# An antibody Fv against the GfsA carrier domain

The binder covers a mostly helical surface on the carrier domain of the polyketide synthase GfsA from Streptomyces halstedii. Acidic side chains project from the helix near the N-terminus, beside a hydrophobic patch that extends to the end of another helix and to the C-terminus.

Target sequence: QELLDFVCEHTAAVLGHSGAGMVDPGRGFLEAGVDSLAAVELRNRIGGVLGIRLSATLVFDYPSPVLLAGHIGEQL

Starting Fv: VH: QVQLVQSGAEVKKPGASVKVSCKASGYTFTSRYINWVRQAPGQGLEWMGDINPKSGIAQYDKKFQGRVTMTRDTSISTAYMELSRLRSDDTAVYYCARPFGRRKFGKILYVWGQGTTVTVSS VL: DIQMTQSPSFLSASVGDRVTITCRASQGISNNLAWYQQKPEKAPKRLIYAADVLGSGVPSRFSGSGSGTEFTLTISSLQPEDFATYYCQQHASSLITFGQGTKLEIK

Structure prediction before any mutation:
Amino acid sequence: QELLDFVCEHTAAVLGHSGAGMVDPGRGFLEAGVDSLAAVELRNRIGGVLGIRLSATLVFDYPSPVLLAGHIGEQL
Amino acid sequence: QVQLVQSGAEVKKPGASVKVSCKASGYTFTSRYINWVRQAPGQGLEWMGDINPKSGIAQYDKKFQGRVTMTRDTSISTAYMELSRLRSDDTAVYYCARPFGRRKFGKILYVWGQGTTVTVSS
Amino acid sequence: DIQMTQSPSFLSASVGDRVTITCRASQGISNNLAWYQQKPEKAPKRLIYAADVLGSGVPSRFSGSGSGTEFTLTISSLQPEDFATYYCQQHASSLITFGQGTKLEIK
């Protein structure tokens, strides 16, 4: 739950939303409006905060907040 | 239900030591550093140091080097902070706090204990 | 060590006001800046991290901005529950430092 919240917080920040509550954790990033520039920014922000390297194709490989949080949890 | 629950308030005389405990629950205790932060009455937050609960290796702010010891007991998911040779200006609330991430960098203190009041008076 | 300086140290404002608090770092910290709210006799609560990322459950009237050495916390329309002390904290290095705090009181 903490890691899912973390992903949603960053998704909201990248999309300019007022907070993580605006992000549906099960909805695809593309459906939510994360374009290629936003996807790169999301990866960079998350990687920077956690101090981990993340794939350039992260948003394609793990296309929703739930799936991305699961992947990041395995790396940690 | 991630929690950090600290030991109760302490009243000490100058020159004594105090040992505050911080029991973690709701997550894997060894996965995150435990940080200690104190706050004197009416004053700001002051970081004292942290401990890696997996290795037991601690680092301390230079202000406390030589007087503070941070330890843990992984069998009971508990971290400890001991401050020796207490002075009246060590009167403060002492907090333990856990960051979100696993690494030293990016220390966003997300989960805080309730605080332990330590009063040092003659 | 990275020193953090907040301004103002004390702020008096009315419900509904827009409030801005500033934090300056002694060296560049990129976006590694968090904001905390602390109410009397309570532990601090994280509001914002990574300069502008709003924590879950934090009201949307709170926002952060800045990078490098200058950062701001803004409350767009002050509510009665926002009267508290606010701290910035750098999370760029393993040695954590806090600003000295900004006490926000009702006018």
């Amino acid at each position: 739950q903490e890691l899912l919240d973390f992903v949603c917080e960053h998704t909201a920040a990248v999309l300019g939303h007022s907070g993580a509550g605006m992000v549906d954790p099960g909805r695809g990033f593309l459906e939510a409006g994360v374009d290629s520039l936003a996807a790169v920014e999301l990866r960079n922000r998350i990687g920077g905060v956690l101090g981990i390297r993340l794939s350039a194709t992260l948003v394609f490989d793990y296309p929703s907040p739930v799936l991305l949080a699961g992947h990041i949890g395995e790396q940690l | 239900q991630v929690q950090l629950v600290q030991s109760g308030a302490e009243v000490k005389k100058p020159g004594a030591s105090v040992k505050v405990s911080c029991k973690a629950s709701g997550y894997t205790f060894t996965s995150r550093y435990i940080n200690w932060v104190r706050q004197a009455p009416g004053q700001g937050l002051e970081w004292m140091g942290d401990i890696n609960p997996k290795s037991g290796i601690a680092q301390y702010d230079k202000k406390f080097q030589g007087r503070v010891t941070m330890t843990r007991d992984t069998s009971i998911s508990t971290a400890y902070m001991e401050l020796s040779r207490l002075r009246s200006d060590d009167t403060a609330v002492y907090y333990c706090a856990r960051p979100f991430g696993r690494r030293k960098f990016g220390k966003i203190l997300y989960v805080w204990g309730q605080g332990t009041t330590v009063t040092v008076s003659s | 060590d990275i020193q953090m300086t907040q301004s103002p140290s004390f702020l008096s404002a009315s419900v509904g006001d827009r409030v801005t608090i500033t934090c300056r770092a002694s060296q560049g910290i990129s976006n590694n800046l968090a904001w905390y709210q602390q109410k009397p006799e309570k532990a601090p609560k994280r509001l914002i991290y990574a300069a502008d990322v709003l924590g879950s459950g934090v009201p949307s009237r709170f926002s952060g901005s800045g990078s490098g050495t200058e950062f701001t916390l803004t409350i767009s329309s002050l509510q009665p529950e926002d009267f508290a002390t606010y701290y910035c904290q750098q999370h760029a290095s393993s040695l954590i430092t806090f600003g000295q705090g900004t006490k926000l009181e009702i006018k």

Numbering runs sequentially along each chain. Binder residues are marked VH or VL, and unmarked residues belong to the target. All structures here are predictions, and every change in binding is a model's estimate rather than a measurement.

At the start, VH Arg32 and VH Arg98 form salt bridges with Glu2, VL Arg46 with Glu9, and VL Asp52 with Arg45. VH Phe100 covers part of the hydrophobic patch, while VL Tyr49 lies against Phe6, Glu9 and His10. Each mutant is made from, and compared with, the best design so far, called the template.

## 1. VH F100L

With VH F100L, computed binding is essentially unchanged, and the template stays. The CDR-H3 leucine keeps the ring's contacts with Glu2, Leu3 and Phe6 but falls short of Leu50. VH Phe105 picks up that contact, which may compensate.

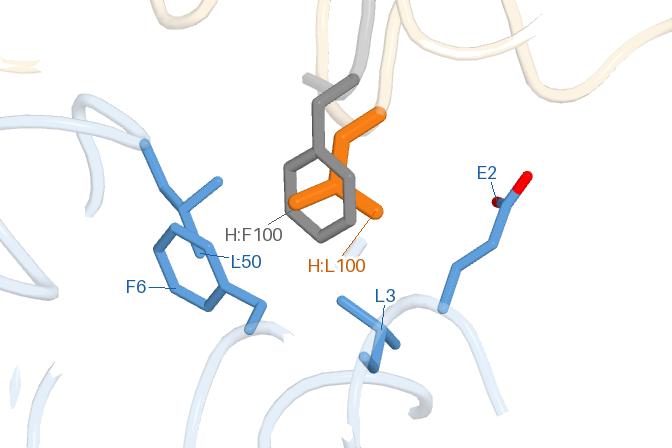
VH F100L, with the old side chain in gray, the new one in orange, and target Glu2, Leu3, Phe6 and Leu50 in blue. In every panel, a dashed line is a polar contact in that particular model; only those that persist from model to model count as bonds in the text.

## 2. VH R102D/R103M

The double swap VH R102D/R103M is predicted to impair binding and is dropped. The arginines hydrogen-bond to the backbones of Leu76 and Gly51, respectively, whereas neither replacement can be placed reliably. Losing those bonds or the positive charge may be responsible, but the two swaps cannot be judged separately.

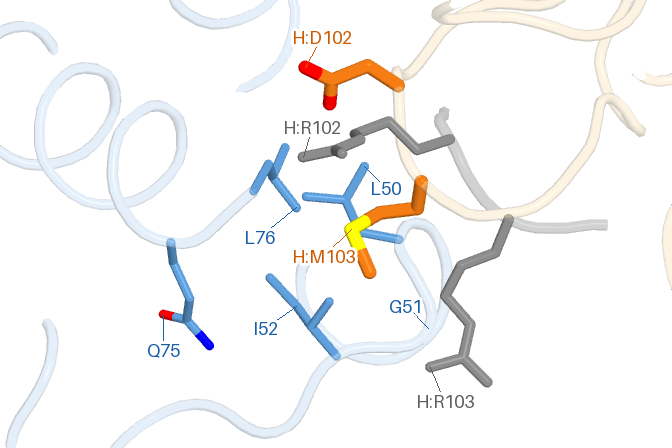
VH R102D/R103M beside target Leu50, Gly51, Ile52, Gln75 and Leu76.

## 3. VL G55A

Computed binding goes up slightly with VL G55A, and this mutant becomes the template. Glycine and alanine alike only graze Glu9 from CDR-L2, and the salt bridge from VL Arg46 to Glu9 disappears. The contacts do not explain the gain.

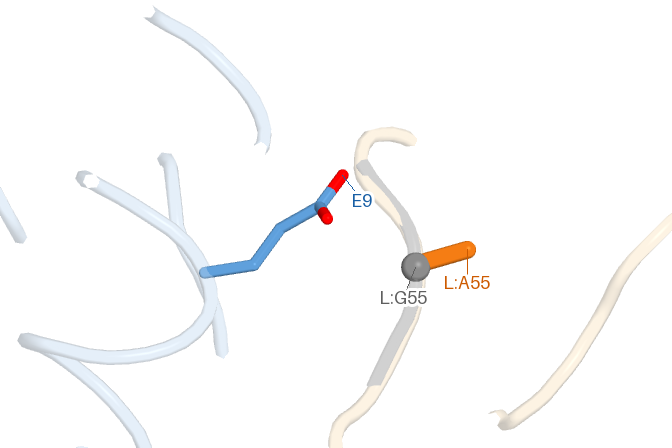
VL G55A beside target Glu9.

## 4. VH F105K

VH F105K is predicted to improve binding and is carried forward. The CDR-H3 phenylalanine rests on Leu50 and Gly51, while lysine keeps only the Gly51 contact. A target helix ends here, and a flexible, positive side chain may suit its exposed carbonyls better than a ring does.

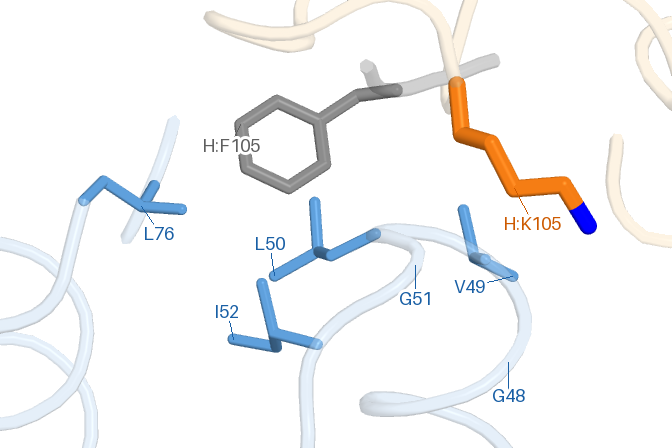
VH F105K with target Gly48 through Ile52 and Leu76.

## 5. VL L54Y

With VL L54Y, computed binding goes down sharply, so leucine stays. Leucine merely brushes Glu9 and Ser18, whereas tyrosine settles against Ser18. Elsewhere some polar contacts form, but VH Gly106 loses its backbone hydrogen bond with Val49 and VH Tyr110 leaves Glu2. The bulkier CDR-L2 residue may shift how the whole Fv sits.

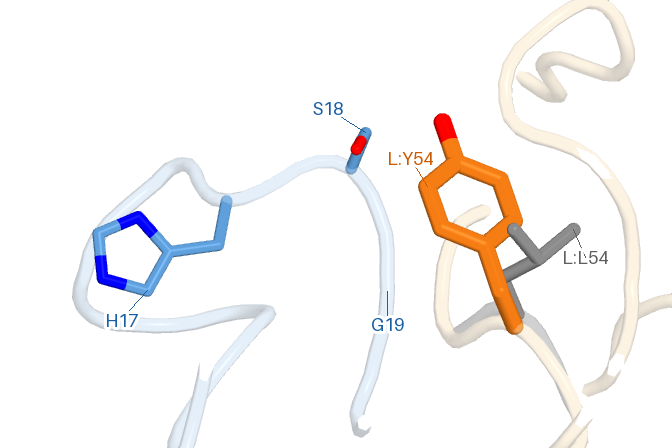
VL L54Y near target His17, Ser18 and Gly19.

## 6. VH R103T

VH R103T leaves computed binding about level and is not adopted. In this template the arginine lies against Ile52, while the short threonine hardly reaches Leu50. The arginine's charge and packing therefore seem to add little.

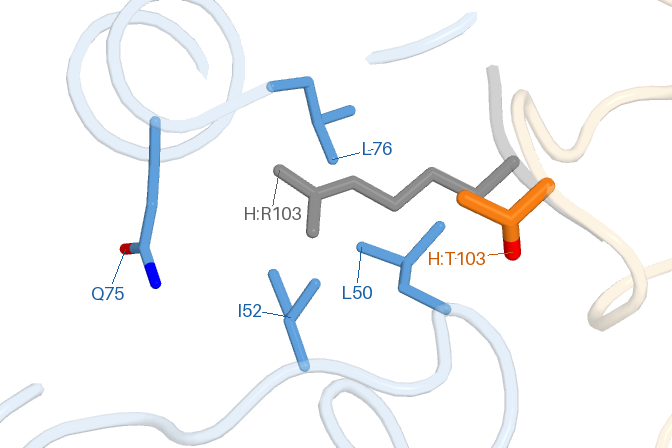
VH R103T with target Leu50, Ile52, Gln75 and Leu76.

## 7. VH Y110F

The swap VH Y110F is predicted to diminish binding, and the template keeps tyrosine. Both rings contact Glu2 from the end of CDR-H3. The bond between VH Gly106 and Val49 is lost while other contacts form, including the salt bridge from VL Arg46 to Glu9. These mixed changes reveal no clear role for the hydroxyl.

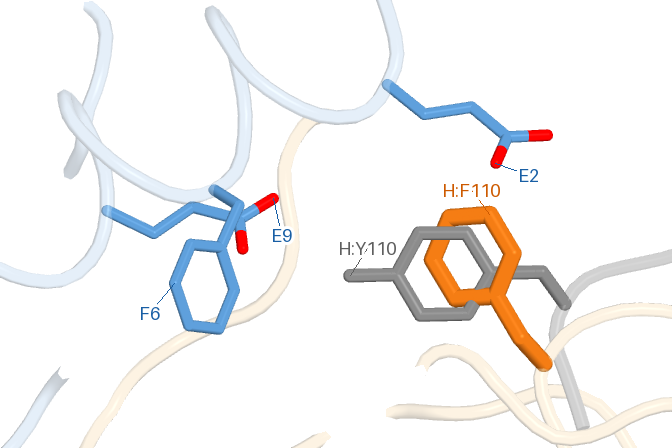
VH Y110F beside target Glu2, Phe6 and Glu9.

## 8. VH R103T/K107R

Computed binding holds steady with VH R103T/K107R, so the template stands. Threonine again trades the Ile52 contact for a faint one with Leu50. At VH position 107 the swap conserves charge, and neither side chain engages the target consistently.

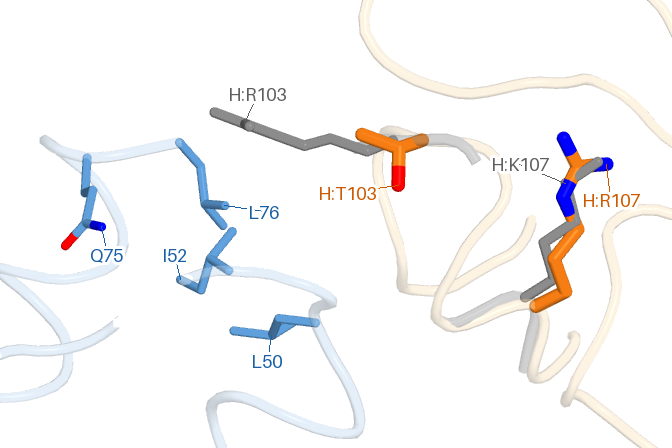
VH R103T/K107R with target Leu50, Ile52, Gln75 and Leu76.

## 9. VH R103L

VH R103L is predicted to boost binding slightly and enters the template. Where arginine meets Ile52, leucine nestles against Leu50 and Leu76. VH Phe100 also reaches Leu76 as VH Arg102 releases it. A nonpolar side chain plausibly matches these two target leucines better than arginine or threonine does.

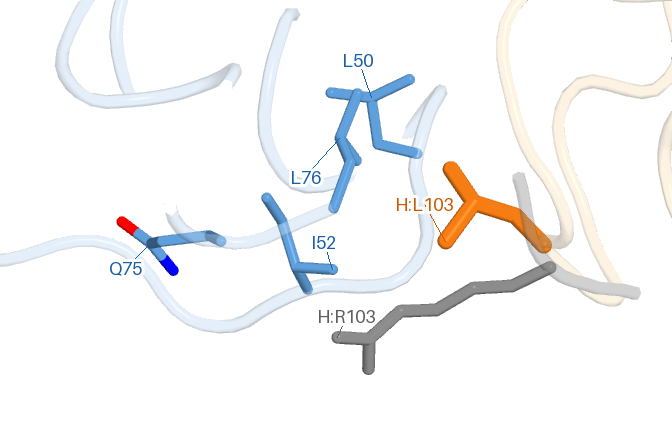
VH R103L among target Leu50, Ile52, Gln75 and Leu76.

## 10. VH I57D/F100L

Under VH I57D/F100L, computed binding goes up a little, and both swaps are kept. VH position 57, in CDR-H2, has no lasting target contact before or after. VH Leu100 retains Leu3 and Phe6, gains Glu2, and gives up Leu50 and Leu76. F100L alone is neutral on the starting design, but the template has since changed, so neither swap can take the credit.

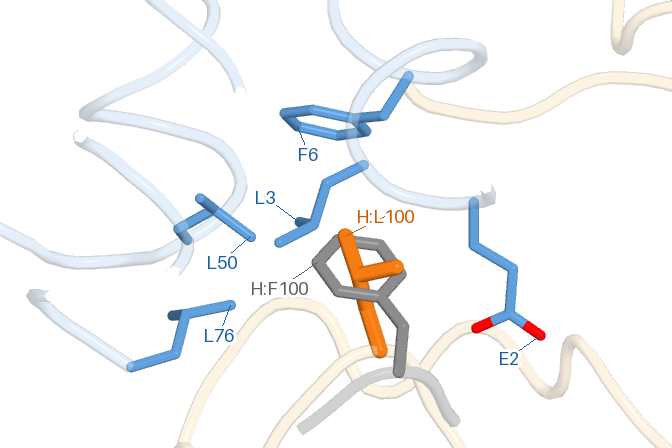
The VH F100L swap with target Glu2, Leu3, Phe6, Leu50 and Leu76.

## 11. VH L103F

VH L103F makes no appreciable difference to computed binding, and leucine remains. The ring keeps Leu50 and Leu76 and adds Ile52, while VH Lys105 gains a backbone hydrogen bond with Leu50. The patch evidently has room for a larger group, but leucine may already supply most of the useful burial.

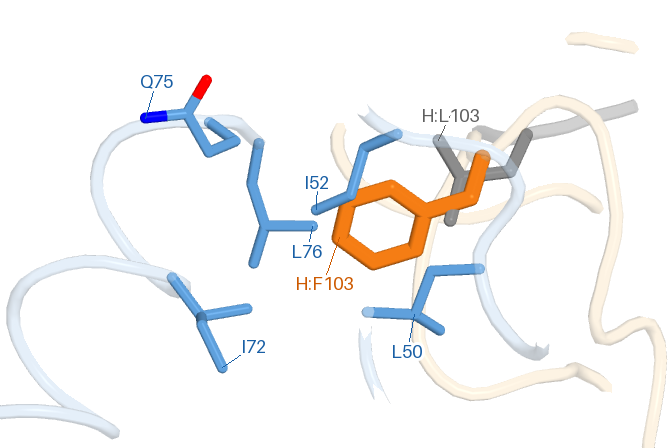
VH L103F with target Leu50, Ile52, Ile72, Gln75 and Leu76.

## 12. VH L103T

Computed binding goes down with VH L103T, which is set aside. Leucine's packing against Leu50 and Leu76 gives way to glancing contacts with these residues and Ile52. Threonine, earlier on a par with arginine, is probably too small and polar to make the most of this patch.

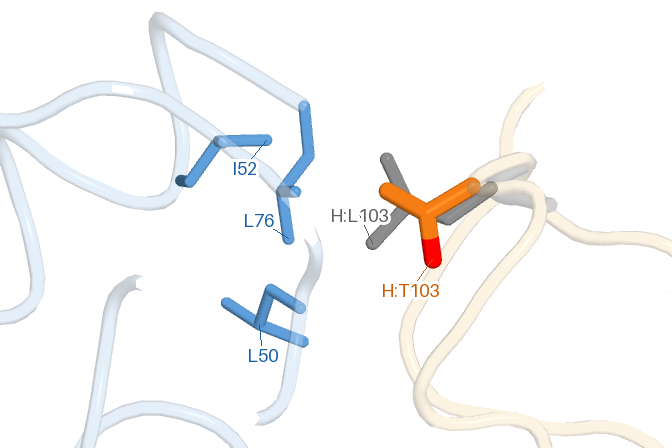
VH L103T beside target Leu50, Ile52 and Leu76.

## 13. VH K105Y

VH K105Y is predicted to impair binding, so lysine is retained. In the current template, the lysine lies against Gly51 and hydrogen-bonds to the backbone of Gly48. Tyrosine does neither and only skims Val49, which supports the idea that this helix end prefers a flexible, charged donor.

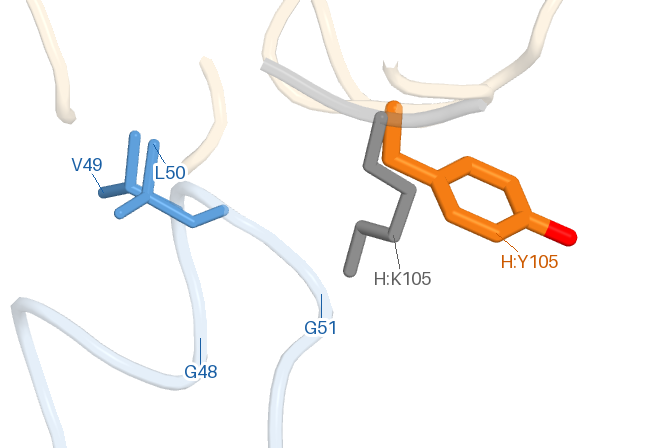
VH K105Y near target Gly48, Val49, Leu50 and Gly51.

## 14. VH A58T/K105A

The pair VH A58T/K105A sends computed binding down and is not kept. Neither residue at VH position 58 holds a target contact. VH Ala105 loses the bond to Gly48 and only brushes Val49, Leu50 and Gly51. Removing the lysine is the likelier cause, although this mutant does not isolate it.

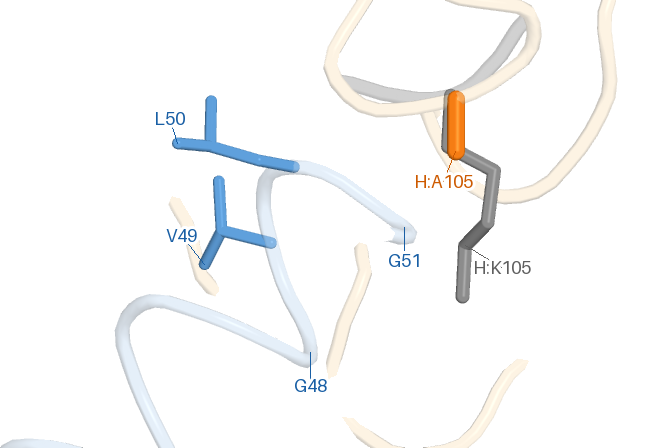
The VH K105A swap near target Gly48, Val49, Leu50 and Gly51.

## 15. VH I108R

VH I108R is predicted to diminish binding greatly, and the template is unchanged. The CDR-H3 isoleucine makes only marginal contact with Val49, and the arginine's position is uncertain. The contacts cannot account for so large a loss, though a long, charged side chain might disturb the loop's own packing.

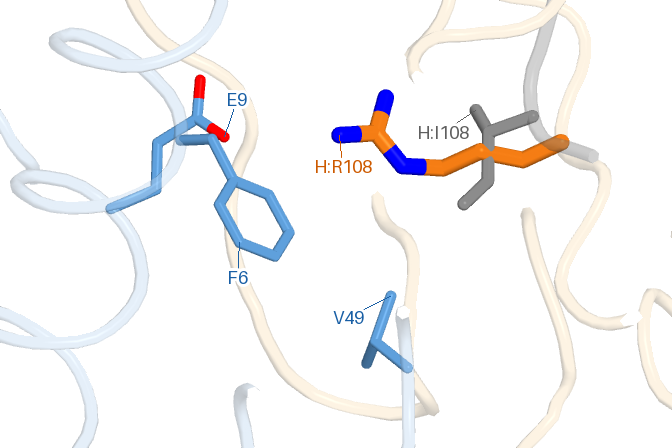
VH I108R with target Phe6, Glu9 and Val49.

## 16. VH L103I

With VH L103I, computed binding is much the same, and leucine stays. Isoleucine touches Leu50 and Leu76 more lightly, while VL Ser56 and VL Ser60 gain packing against Glu9 and Ser18, respectively. Threonine also sits loosely here yet fares worse, so hydrophobic character may matter more than exact fit.

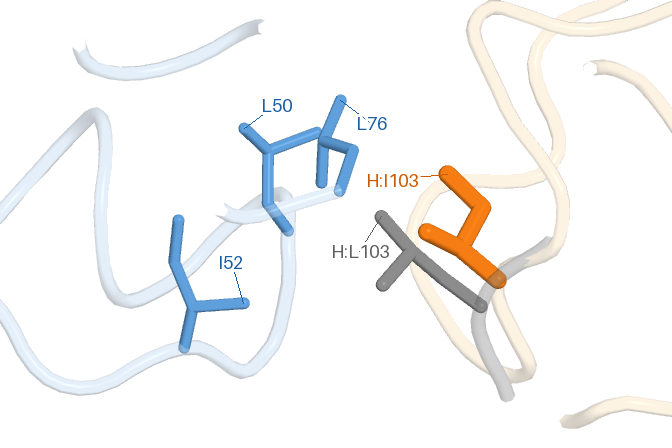
VH L103I beside target Leu50, Ile52 and Leu76.

## 17. VH K105F

Computed binding goes down steeply with the reversion VH K105F, which is discarded. The ring spreads over Leu50, Gly51, Ile52 and Leu76, but the Gly48 hydrogen bond is gone. VH Leu103 loses both Leu50 and Leu76, and VH Arg32 loses its salt bridge with Glu2. The two hydrophobic CDR-H3 side chains appear to compete for one patch.

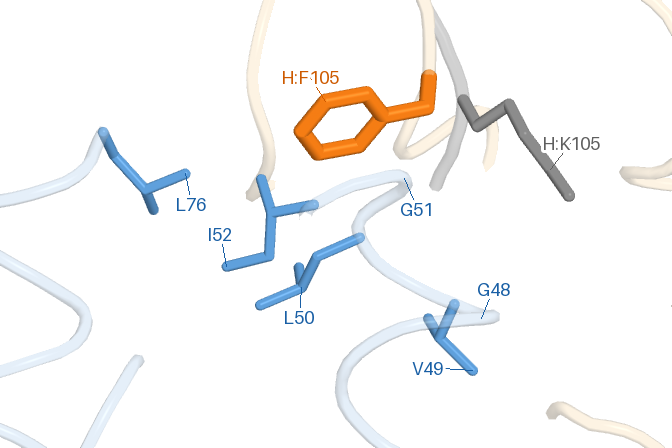
VH K105F with target Gly48 through Ile52 and Leu76.

## 18. VL S56K

VL S56K is predicted to boost binding, making this mutant the template. The CDR-L2 serine hydrogen-bonds to Glu9 through both backbone and side chain. Lysine keeps the backbone bond, lies along Asp5, Glu9 and Ala20, and forms a salt bridge with Asp5. Its reach and charge probably suit this acidic face well enough to outweigh the lost hydroxyl.

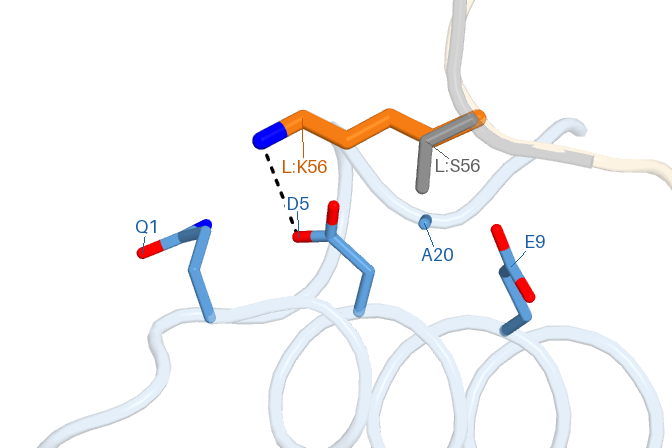
VL S56K with target Gln1, Asp5, Glu9 and Ala20.

## 19. VH Y110F

On this template, VH Y110F leaves computed binding about where it is and is not adopted. Phenylalanine keeps Glu2 and adds Phe6, and VH Val111 reaches Glu2, but VL Ala50 loses its backbone hydrogen bond to Arg45. These changes may cancel. The contrast with mutant 7 suggests that the cost of this swap depends on the surrounding design.

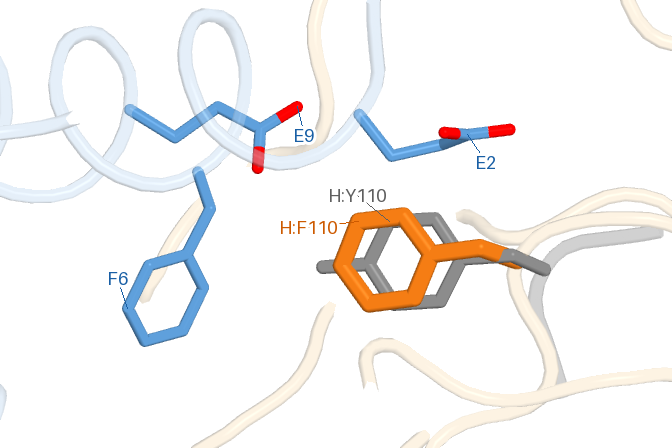
VH Y110F near target Glu2, Phe6 and Glu9.

## The resulting design

The best design is mutant 18, which carries VH I57D/F100L/R103L/F105K and VL G55A/S56K. Its computed binding is far better than that of the starting Fv, and its interface is predicted with moderate confidence.

Final Fv: VH: QVQLVQSGAEVKKPGASVKVSCKASGYTFTSRYINWVRQAPGQGLEWMGDINPKSGDAQYDKKFQGRVTMTRDTSISTAYMELSRLRSDDTAVYYCARPLGRLKKGKILYVWGQGTTVTVSS VL: DIQMTQSPSFLSASVGDRVTITCRASQGISNNLAWYQQKPEKAPKRLIYAADVLAKGVPSRFSGSGSGTEFTLTISSLQPEDFATYYCQQHASSLITFGQGTKLEIK

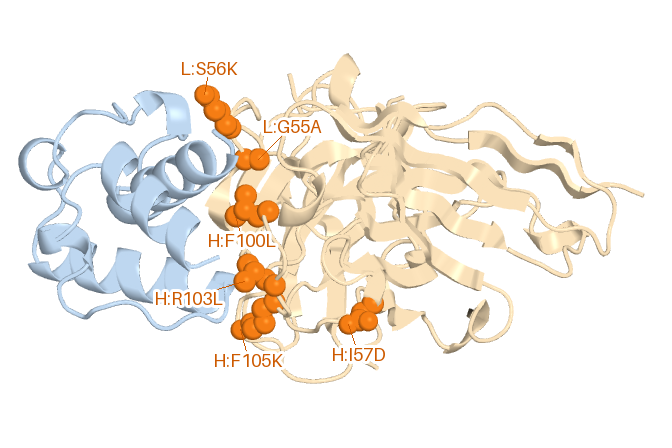
The whole final complex, with the target in pale blue, the binder in pale orange and the side chains that differ from the start as orange spheres.

## What this target wants from a binder

Along the acidic helix, the predictions favor positive side chains: VH Arg32 and VH Arg98 at Glu2, VL Lys56 at Asp5, and VL Arg46 at Glu9. VL Tyr49 and VL Val53 cover Glu9 and His10, and VL Asp52 pairs with Arg45. Of these positions only VL 56 is tested by a swap, so the others rest on modelled contacts alone.

Over the hydrophobic patch, they favor a division of labor within CDR-H3. Leucine or phenylalanine at VH 100 covers Leu3 and Phe6, and leucine, isoleucine or phenylalanine at VH 103 faces Leu50 and Leu76. VH 105 does best as lysine, bonding to the helix end at Gly48, next to the backbone bond between VH Gly106 and Val49. Tyrosine is the safer choice at VH 110.

The predictions disfavor aromatic rings at VH 105, threonine in place of leucine at VH 103, tyrosine at VL 54 and arginine at VH 108. At the last two sites, the original aliphatic residues are worth keeping even though they scarcely touch the target.